The target was a DUF2442 domain-containing protein from Pseudomonas, possibly just one domain of it. Its binding site ran along a helical surface rich in leucine and alanine, bordered by strands and the N-terminal loop.

Target sequence: MASMKRPRLQAVQPHPGKRLELAFTNGQRFELDMSDALASHPGLAPLSKGKAFEGVTLGDGGWTVEWPELDIQIGADTLLLDALAQAAARRKHLCSVPEIALTLK

The starting design, an 80-residue minibinder: QHSLFLFGNKERVKEKLKKIVEFFDEEIKDKKLKKFPKEFLKFFEKNKNDKKFEEKLDKFWEKYEDLFQEMINILQKLQQ

This is the structural model for those sequences.
């Protein structure tokens, strides 16, 4: 599968604090804080209970993550976009890192 | 299928894209890369209700793959 298209997920791992570690097929990795999404989306609210969030696995050949026992699925492109937006928002708060400034030129 | 549980609605996707647009407007000096998130936002707003959205997104991604990769690389470094 040497597609030059959108990256799919090759791995997903839950972490404490309702965080997902996302590994895409292009080798890139992101960490996504899902606390806000779980609090603001009624369809995801069951993921806040007990150890439900930890049941995440890849779905649809890496095009989704899913929680099969809860019939909850989220698209990989949605997760990527949210991770990028979180990175951009956090970076605005920390905008003085010299290494990044040299790269952004 | 890929759109199940997308941010809840299209306005939230637009909000996320706007945050990326703002960062690139403020921090990126390369003109083509600086404008790219805006072009992606325009693509999203134009096509978000199209039943062929996924097909159009695949084509848009393929056309601008280098810019997508550069944008993603920059944002990934911000997490480190």
């Amino acid at each position: 599968m040497a597609s030059m298209k959108r990256p799919r997920l090759q791995a997903v791992q839950p972490h404490p604090g309702k965080r997902l570690e996302l590994a895409f097929t292009n080798g890139q990795r992101f960490e996504l804080d899902m606390s806000d999404a779980l609090a603001s989306h009624p369809g995801l609210a069951p993921l806040s209970k007990g150890k439900a969030f930890e049941g995440v696995t890849l779905g649809d050949g890496g095009w989704t993550v899913e929680w099969p026992e809860l019939d909850i699925q989220i698209g990989a492109d949605t997760l990527l976009l949210d991770a990028l937006a979180q990175a951009a928002a956090r970076r605005k708060h920390l905008c003085s890192v010299p290494e990044i400034a040299l790269t952004l030129k | 299928q890929h759109s199940l549980f997308l941010f809840g609605n299209k306005e939230r996707v637009k909000e996320k894209l706007k945050k990326i647009v703002e960062f690139f407007d403020e921090e990126i000096k390369d003109k083509k890369l600086k404008k790219f998130p805006k072009e992606f936002l325009k693509f999203f707003e134009k096509n978000k209700n199209d039943k062929k959205f996924e097909e159009k997104l695949d084509k848009f991604w393929e056309k601008y793959e280098d810019l997508f990769q550069e944008m993603i690389n920059i944002l990934q470094k911000l997490q480190q």

Every structure here was predicted, and every binding outcome was inferred from those predictions without any measurement.

At the start, binder helix 1 laid Val13, Leu17, Ile20 and Phe23 along the target's Leu81, Leu84, Ala85 and Ala88, while binder Lys16 formed a salt bridge with target Asp82. Binder helix 3 stretched from target Arg6 to the strand carrying Gln28 and Phe30, and the binder's N-terminal loop touched target Trp63 and Thr78.

The first design, p.Gly8Glu + p.Glu27Gln + p.Gln69Leu + p.Gln76Arg, was inferior to the start by the score. Binder Leu69 still touched target Gln28 but could not hydrogen-bond to it as glutamine had. Binder Arg76 kept the bonds to target Gln28 and the Arg29 backbone but left Phe30, and the pose shifted. A poorer fit along this strand may explain the result, although no single substitution could be blamed.

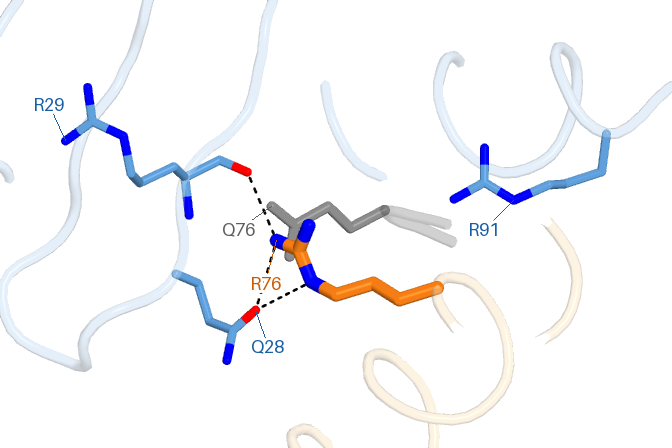
The p.Gln76Arg site with target Gln28, Arg29 and Arg91 in blue, the old side chain in gray and the new in orange, the old binder laid onto the new pose. Dashes in these pictures mark polar contacts in a single prediction; only those that persist from model to model count as bonds in the text.

Also made on the starting design, p.Arg12Glu was predicted to weaken binding. Binder Arg12, in helix 1, had leaned on target His41 and hydrogen-bonded to it, whereas glutamate found no lasting partner and the binder moved. The shorter, acidic side chain probably could not maintain that attachment.

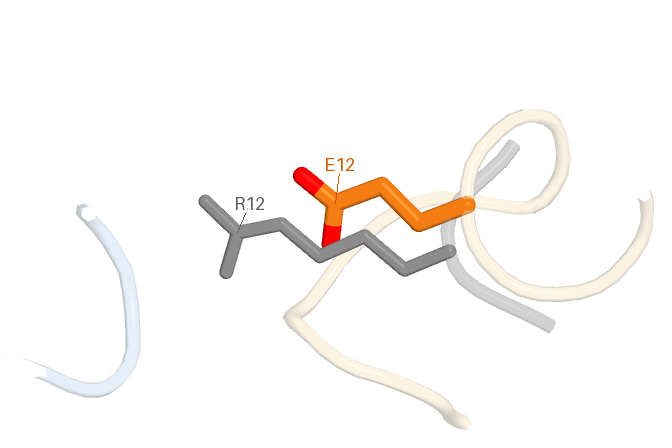
The p.Arg12Glu site, with the old binder laid onto the new pose and no target residue near enough to draw.

With p.Leu4Phe, the design was superior by the score and became the best design so far. In the binder's N-terminal loop, leucine had only grazed target Gln73 and Gly75. Phenylalanine settled against target Gln73 and Ile74, and in the shifted pose its backbone hydrogen-bonded to target Thr78. The broad ring likely helped seat a loosely attached loop.

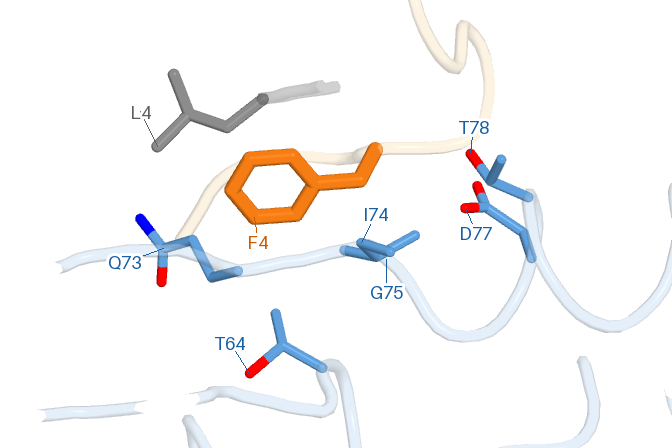
The p.Leu4Phe site with target Gln73, Ile74, Gly75 and Thr78, the old binder laid onto the new pose.

Adding p.Ile74Leu was predicted to weaken binding greatly. The binder's helix 3 isoleucine had rested on target Leu104, a contact that leucine did not keep. The pose shifted, and binder Val13 and Lys16 both came away from target Leu81. Since these side chains are equal in size and similarly hydrophobic, the position of the branch seems to have mattered.

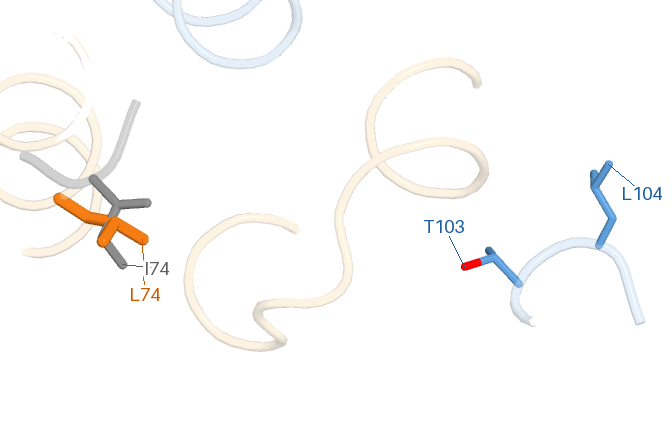
The p.Ile74Leu site beside target Thr103 and Leu104.

The charge reversal p.Asp58Arg was predicted to strengthen binding, and it joined Phe4 in the best design so far. Binder Asp58, in helix 3, had formed a salt bridge with target Arg6, yet arginine made no stable contact at all. The gains lay elsewhere: binder His2 met target Trp63, binder Phe5 met target Thr78, and binder Trp61 hydrogen-bonded to the backbone of target Met4. Releasing Arg6 may have allowed a better arrangement nearby, so a salt bridge need not be worth keeping.

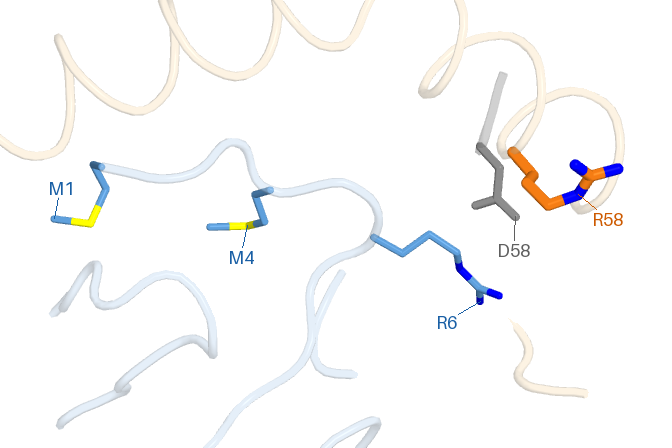
The p.Asp58Arg site with target Met1, Met4 and Arg6.

The combination p.Phe4Met + p.Phe5Tyr + p.Glu65Asn + p.Leu78Ile left predicted binding essentially unchanged and was not kept. Binder residue 4 gave up target Arg6 and Asp77, while residue 5 moved from target Ile74 and Thr78 to His41. Binder Asn65 lacked glutamate's links to target Ser3 and Lys5. New contacts may have offset these losses, including those of binder Ile78, which reached target Cys95 and made a backbone hydrogen bond to target Arg91.

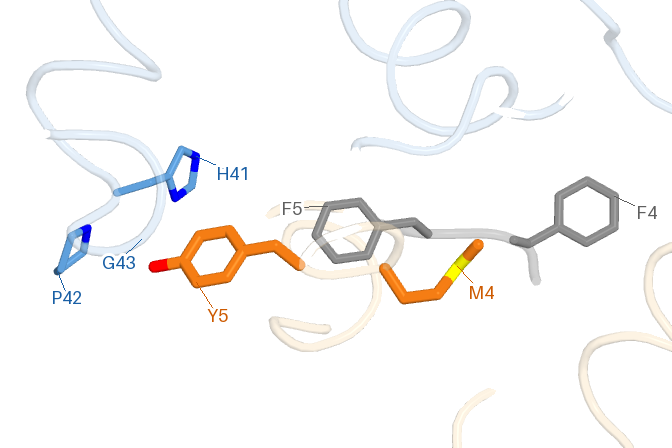
The p.Phe5Tyr and p.Phe4Met sites with target His41, Pro42 and Gly43, the old binder laid onto the new pose.

By the score, p.Gln79Lys was far inferior to the best design so far. Near the end of binder helix 3, Gln79 had lain against target Phe30 and Ala87 and hydrogen-bonded to the Glu31 backbone. Lysine retained only Ala87. An amide can both donate and accept hydrogen bonds, which probably suited this strand better than lysine's charged tip.

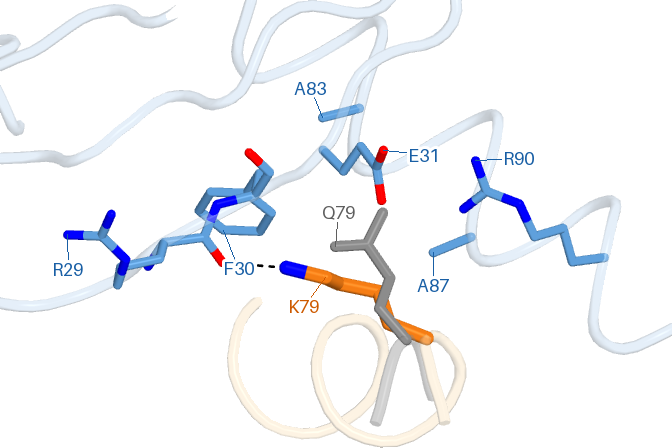
The p.Gln79Lys site with target Phe30, Glu31 and Ala87.

The design carrying p.His2Ile + p.Phe4Trp + p.Ile20Phe + p.Glu27Leu was far inferior by the score. It could not be placed reliably on the target, so its contacts were unknown. Previously, binder His2 had engaged target Asp60 and Trp63, and binder Ile20 had fitted against target Leu84 and Ala85. Lost hydrogen bonding or excess bulk were plausible causes, but neither could be established.

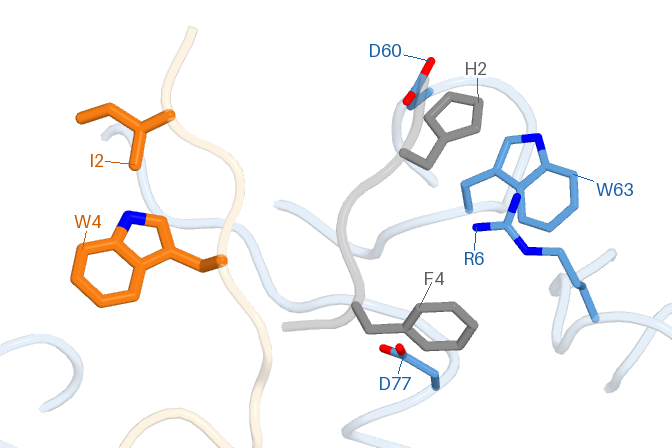
The p.His2Ile and p.Phe4Trp sites with target Arg6, Asp60, Trp63 and Asp77, the variant laid onto the earlier pose.

Together, p.Phe5Trp + p.Phe7Leu + p.Val13Ile + p.Glu65Asn were predicted to weaken binding sharply. Binder Phe5 had made backbone hydrogen bonds to target Asp77 and Thr78, which tryptophan merely brushed. Binder Phe7 had covered a broad patch including target His41, Leu44 and Ile74, and leucine held none of it. Binder Ile13 still met target Leu81, while binder Asn65 lost the salt bridge to target Lys5. The loosened loop seemed the likeliest cause.

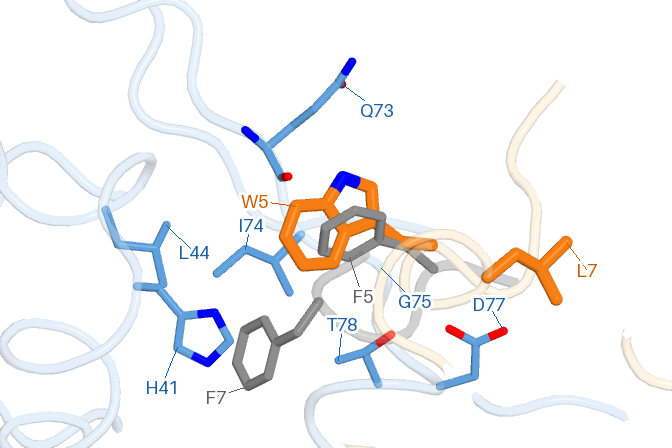
The p.Phe5Trp and p.Phe7Leu sites with target His41, Leu44, Ile74, Asp77 and Thr78.

The substitution p.Leu57Phe gave an inferior design by the score. Neither side chain at this helix 3 position held onto the target, so direct contacts did not explain the result. The effect may have been indirect, as binder Phe5 stopped resting on target Thr78 and binder Gln69 lost its bond to the backbone of target Met4.

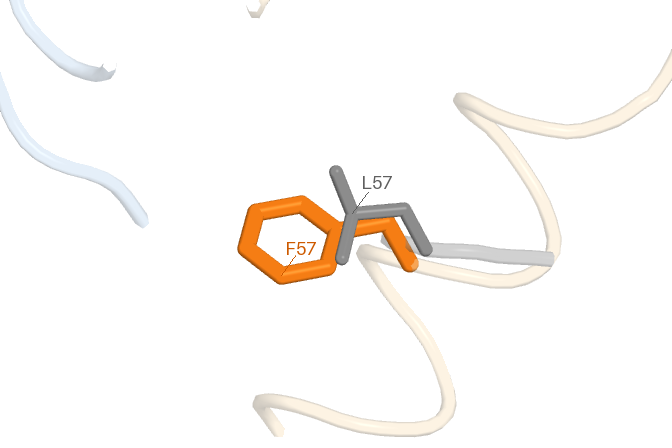
The p.Leu57Phe site, with no target residue near enough to draw.

Next, p.Leu6Gly + p.Arg12Asn + p.Glu26Lys + p.Gln76Glu was predicted to strengthen binding, and all four substitutions entered the best design so far. Binder Asn12 hydrogen-bonded to target His41, which arginine had by then only been touching and the earlier glutamate had missed. Binder Glu76 kept target Gln28 and Phe30 but dropped the bond to the Arg29 backbone. Binder Lys26 gave up a salt bridge with target Lys92. Gly6 made no stable contact but may have freed the binder's loop, where Phe5 gained packing against target Asp77 and Phe7 against target Gln73. This design alone could not apportion the credit.

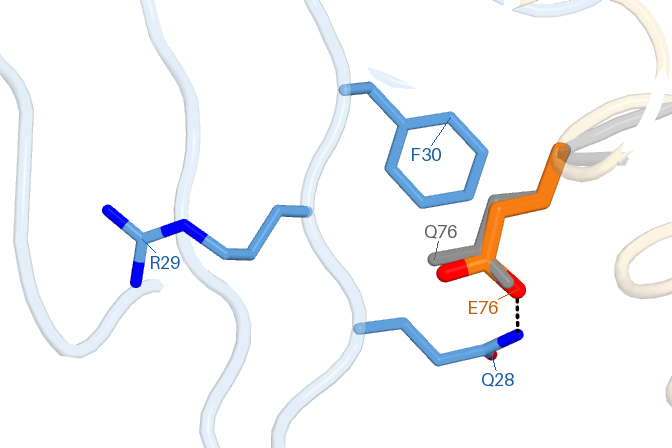
The p.Gln76Glu site with target Gln28, Arg29 and Phe30.

On that background, p.Leu78Ala was about level by the score and was not carried forward. Binder Leu78, in helix 3, had touched target Ala87, Arg91 and Ile100, while alanine reached only Arg91. Either those contacts contributed little, or gains such as a bond from binder Gln79 to the backbone of target Arg29 compensated.

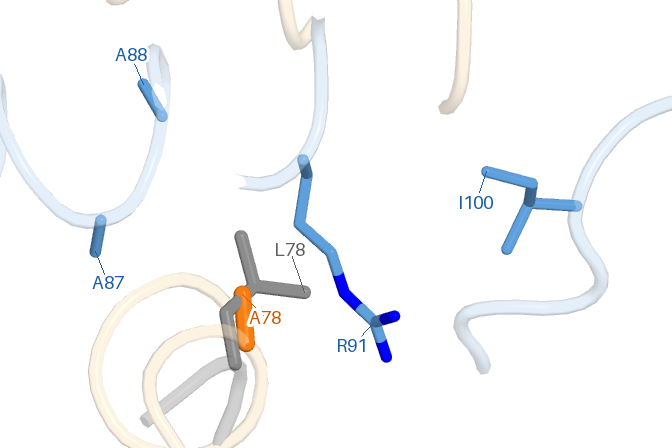
The p.Leu78Ala site with target Ala87, Ala88, Arg91 and Ile100.

For p.Phe5Tyr + p.Gly8Arg + p.Glu22Met + p.Gln69Met, the prediction was much weaker binding. Binder Tyr5 left the site on target Asp77, Thr78 and Leu81 that phenylalanine had occupied. Binder Met69 could not reproduce glutamine's hydrogen bonds to target Gln28 and the Met4 backbone. Binder Arg8 and Met22 found no steady partners, and the pose shifted. Loosening two separate attachments at once may have been the problem.

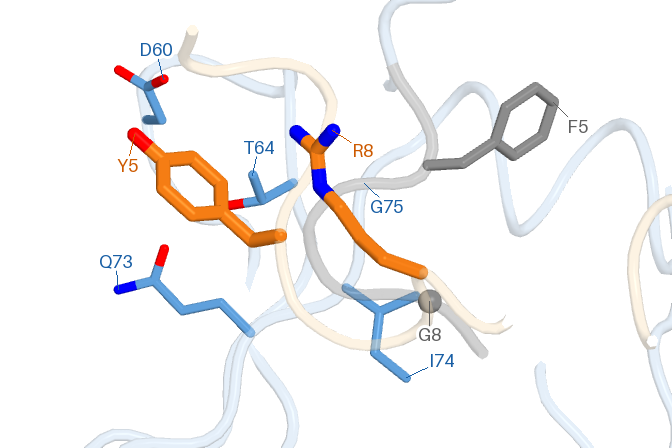
The p.Phe5Tyr and p.Gly8Arg sites with target Asp60, Thr64, Gln73, Ile74 and Gly75, the old binder laid onto the new pose.

The reversion p.Glu76Gln was predicted to weaken binding, showing that binder Glu76 itself contributed in this background. Glutamine still lay against target Gln28 and Phe30, but its hydrogen bond went to the Arg29 backbone instead of Gln28, and the binder's distant loop lost contacts. Negative charge may suit the neighborhood of target Arg29, which would also fit the earlier design containing Arg76, though no salt bridge appeared.

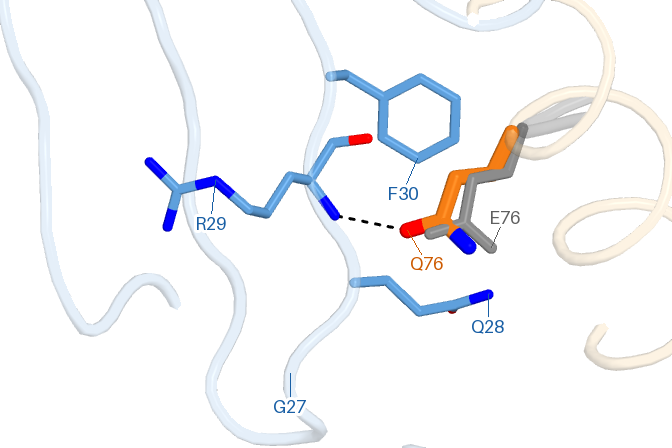
The p.Glu76Gln site with target Gly27, Gln28, Arg29 and Phe30.

Introducing p.Ile28Phe made the design far inferior by the score. In the loop after binder helix 1, isoleucine had touched target Ile100, whereas phenylalanine met Leu104 instead. Binder Phe5 and Phe7 also lost their packing against target Thr78 and Gln73, respectively. The ring may have been too bulky, but the local exchange hardly explained so large a drop.

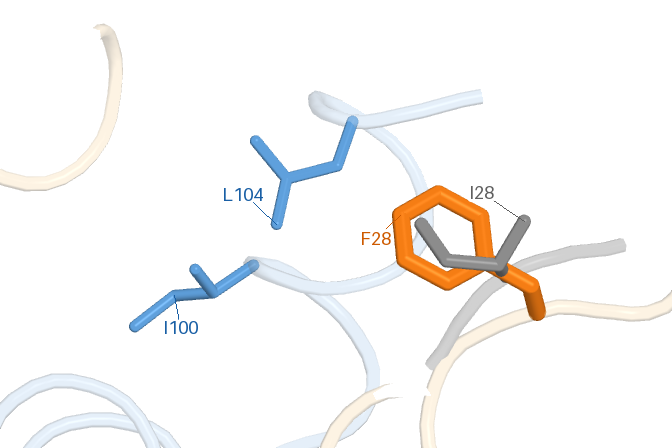
The p.Ile28Phe site with target Ile100 and Leu104.

The set p.Val13Leu + p.Glu22Asp + p.Glu27Asn + p.Gln69Gly was predicted to weaken binding greatly. Binder Leu13 stayed on target Leu81, and binder Asp22 and Asn27 made only glancing contacts. Binder Gly69 lost the hydrogen bonds to target Met4 and Gln28, and the pose shifted. Glycine also tends to destabilize helices, making it a reasonable suspect, although it was not tested alone.

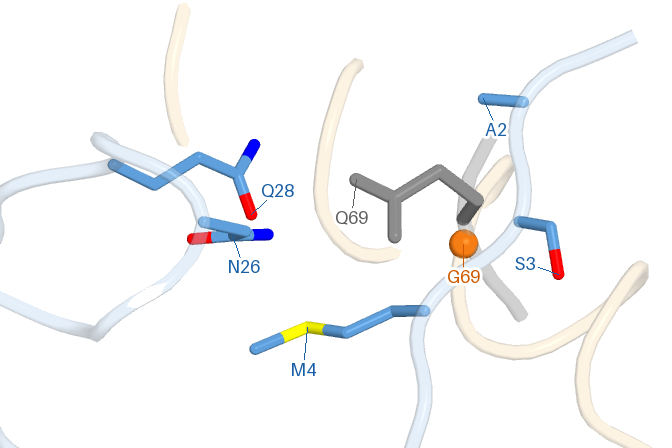
The p.Gln69Gly site with target Ser3, Met4, Asn26 and Gln28.

The design with p.Asn9Asp + p.Glu22Asp + p.Glu54Val + p.Leu75Met was inferior by the score. Binder Met75 kept leucine's contacts with target Leu84 and Ala88 and added Ala87, and binder Asp22 gained a salt bridge with target Lys92. Binder positions 9 and 54 remained off the interface. Losses in the loop may have outweighed these gains, since binder His2 left target Arg6 and Trp63, and binder Phe5 left target Thr78.

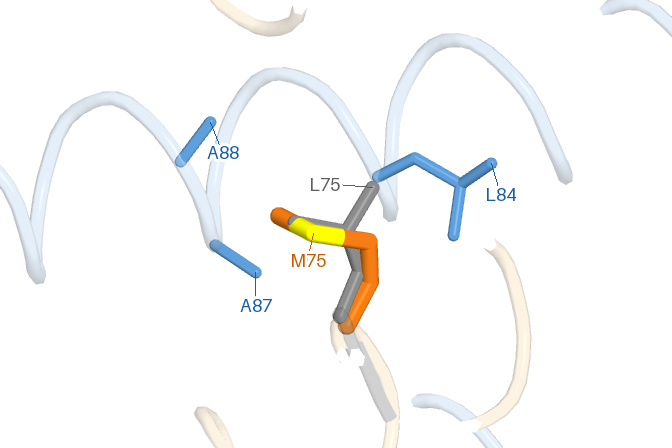
The p.Leu75Met site with target Leu84, Ala87 and Ala88.

The best design overall carried p.Leu4Phe + p.Leu6Gly + p.Arg12Asn + p.Glu26Lys + p.Asp58Arg + p.Gln76Glu. It was far superior to the start by the score, and its interface was predicted with confidence.

Final sequence: QHSFFGFGNKENVKEKLKKIVEFFDKEIKDKKLKKFPKEFLKFFEKNKNDKKFEEKLRKFWEKYEDLFQEMINILEKLQQ

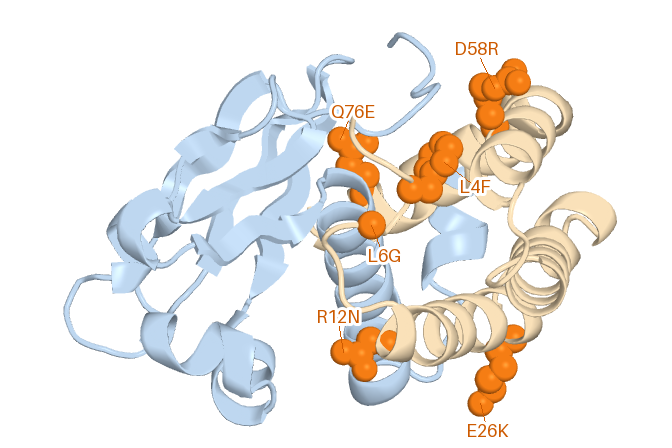
The whole final complex, with the target in pale blue, the binder in pale orange and side chains that differ from the start as orange spheres.

Overall, the predictions favored a binder that covered the target's helical surface from Leu81 to Ala88 with hydrophobic side chains, here Val13, Leu17, Ile20, Phe23 and Leu75, with binder Lys16 pairing with target Asp82. Against target Ile100 and Leu104, they preferred isoleucine at binder positions 28 and 74. In the binder's N-terminal loop they favored phenylalanine at position 4, and probably at 5 and 7, which were changed only in combinations. Along the target's Gln28 to Glu31 strand and N-terminal loop, they favored hydrogen-bonding side chains: binder Glu76 and Gln79 on direct evidence, and Gln69 by inference.

The substitutions to avoid, by these predictions, were glutamate at binder position 12, phenylalanine at 28 or 57, leucine at 74 and lysine at 79. Binder position 78 tolerated a smaller side chain, and position 58 did better with arginine than with a salt-bridging aspartate. Because distant substitutions often disturbed the binder's N-terminal loop, the predictions generally favored keeping that loop seated over adding isolated contacts elsewhere.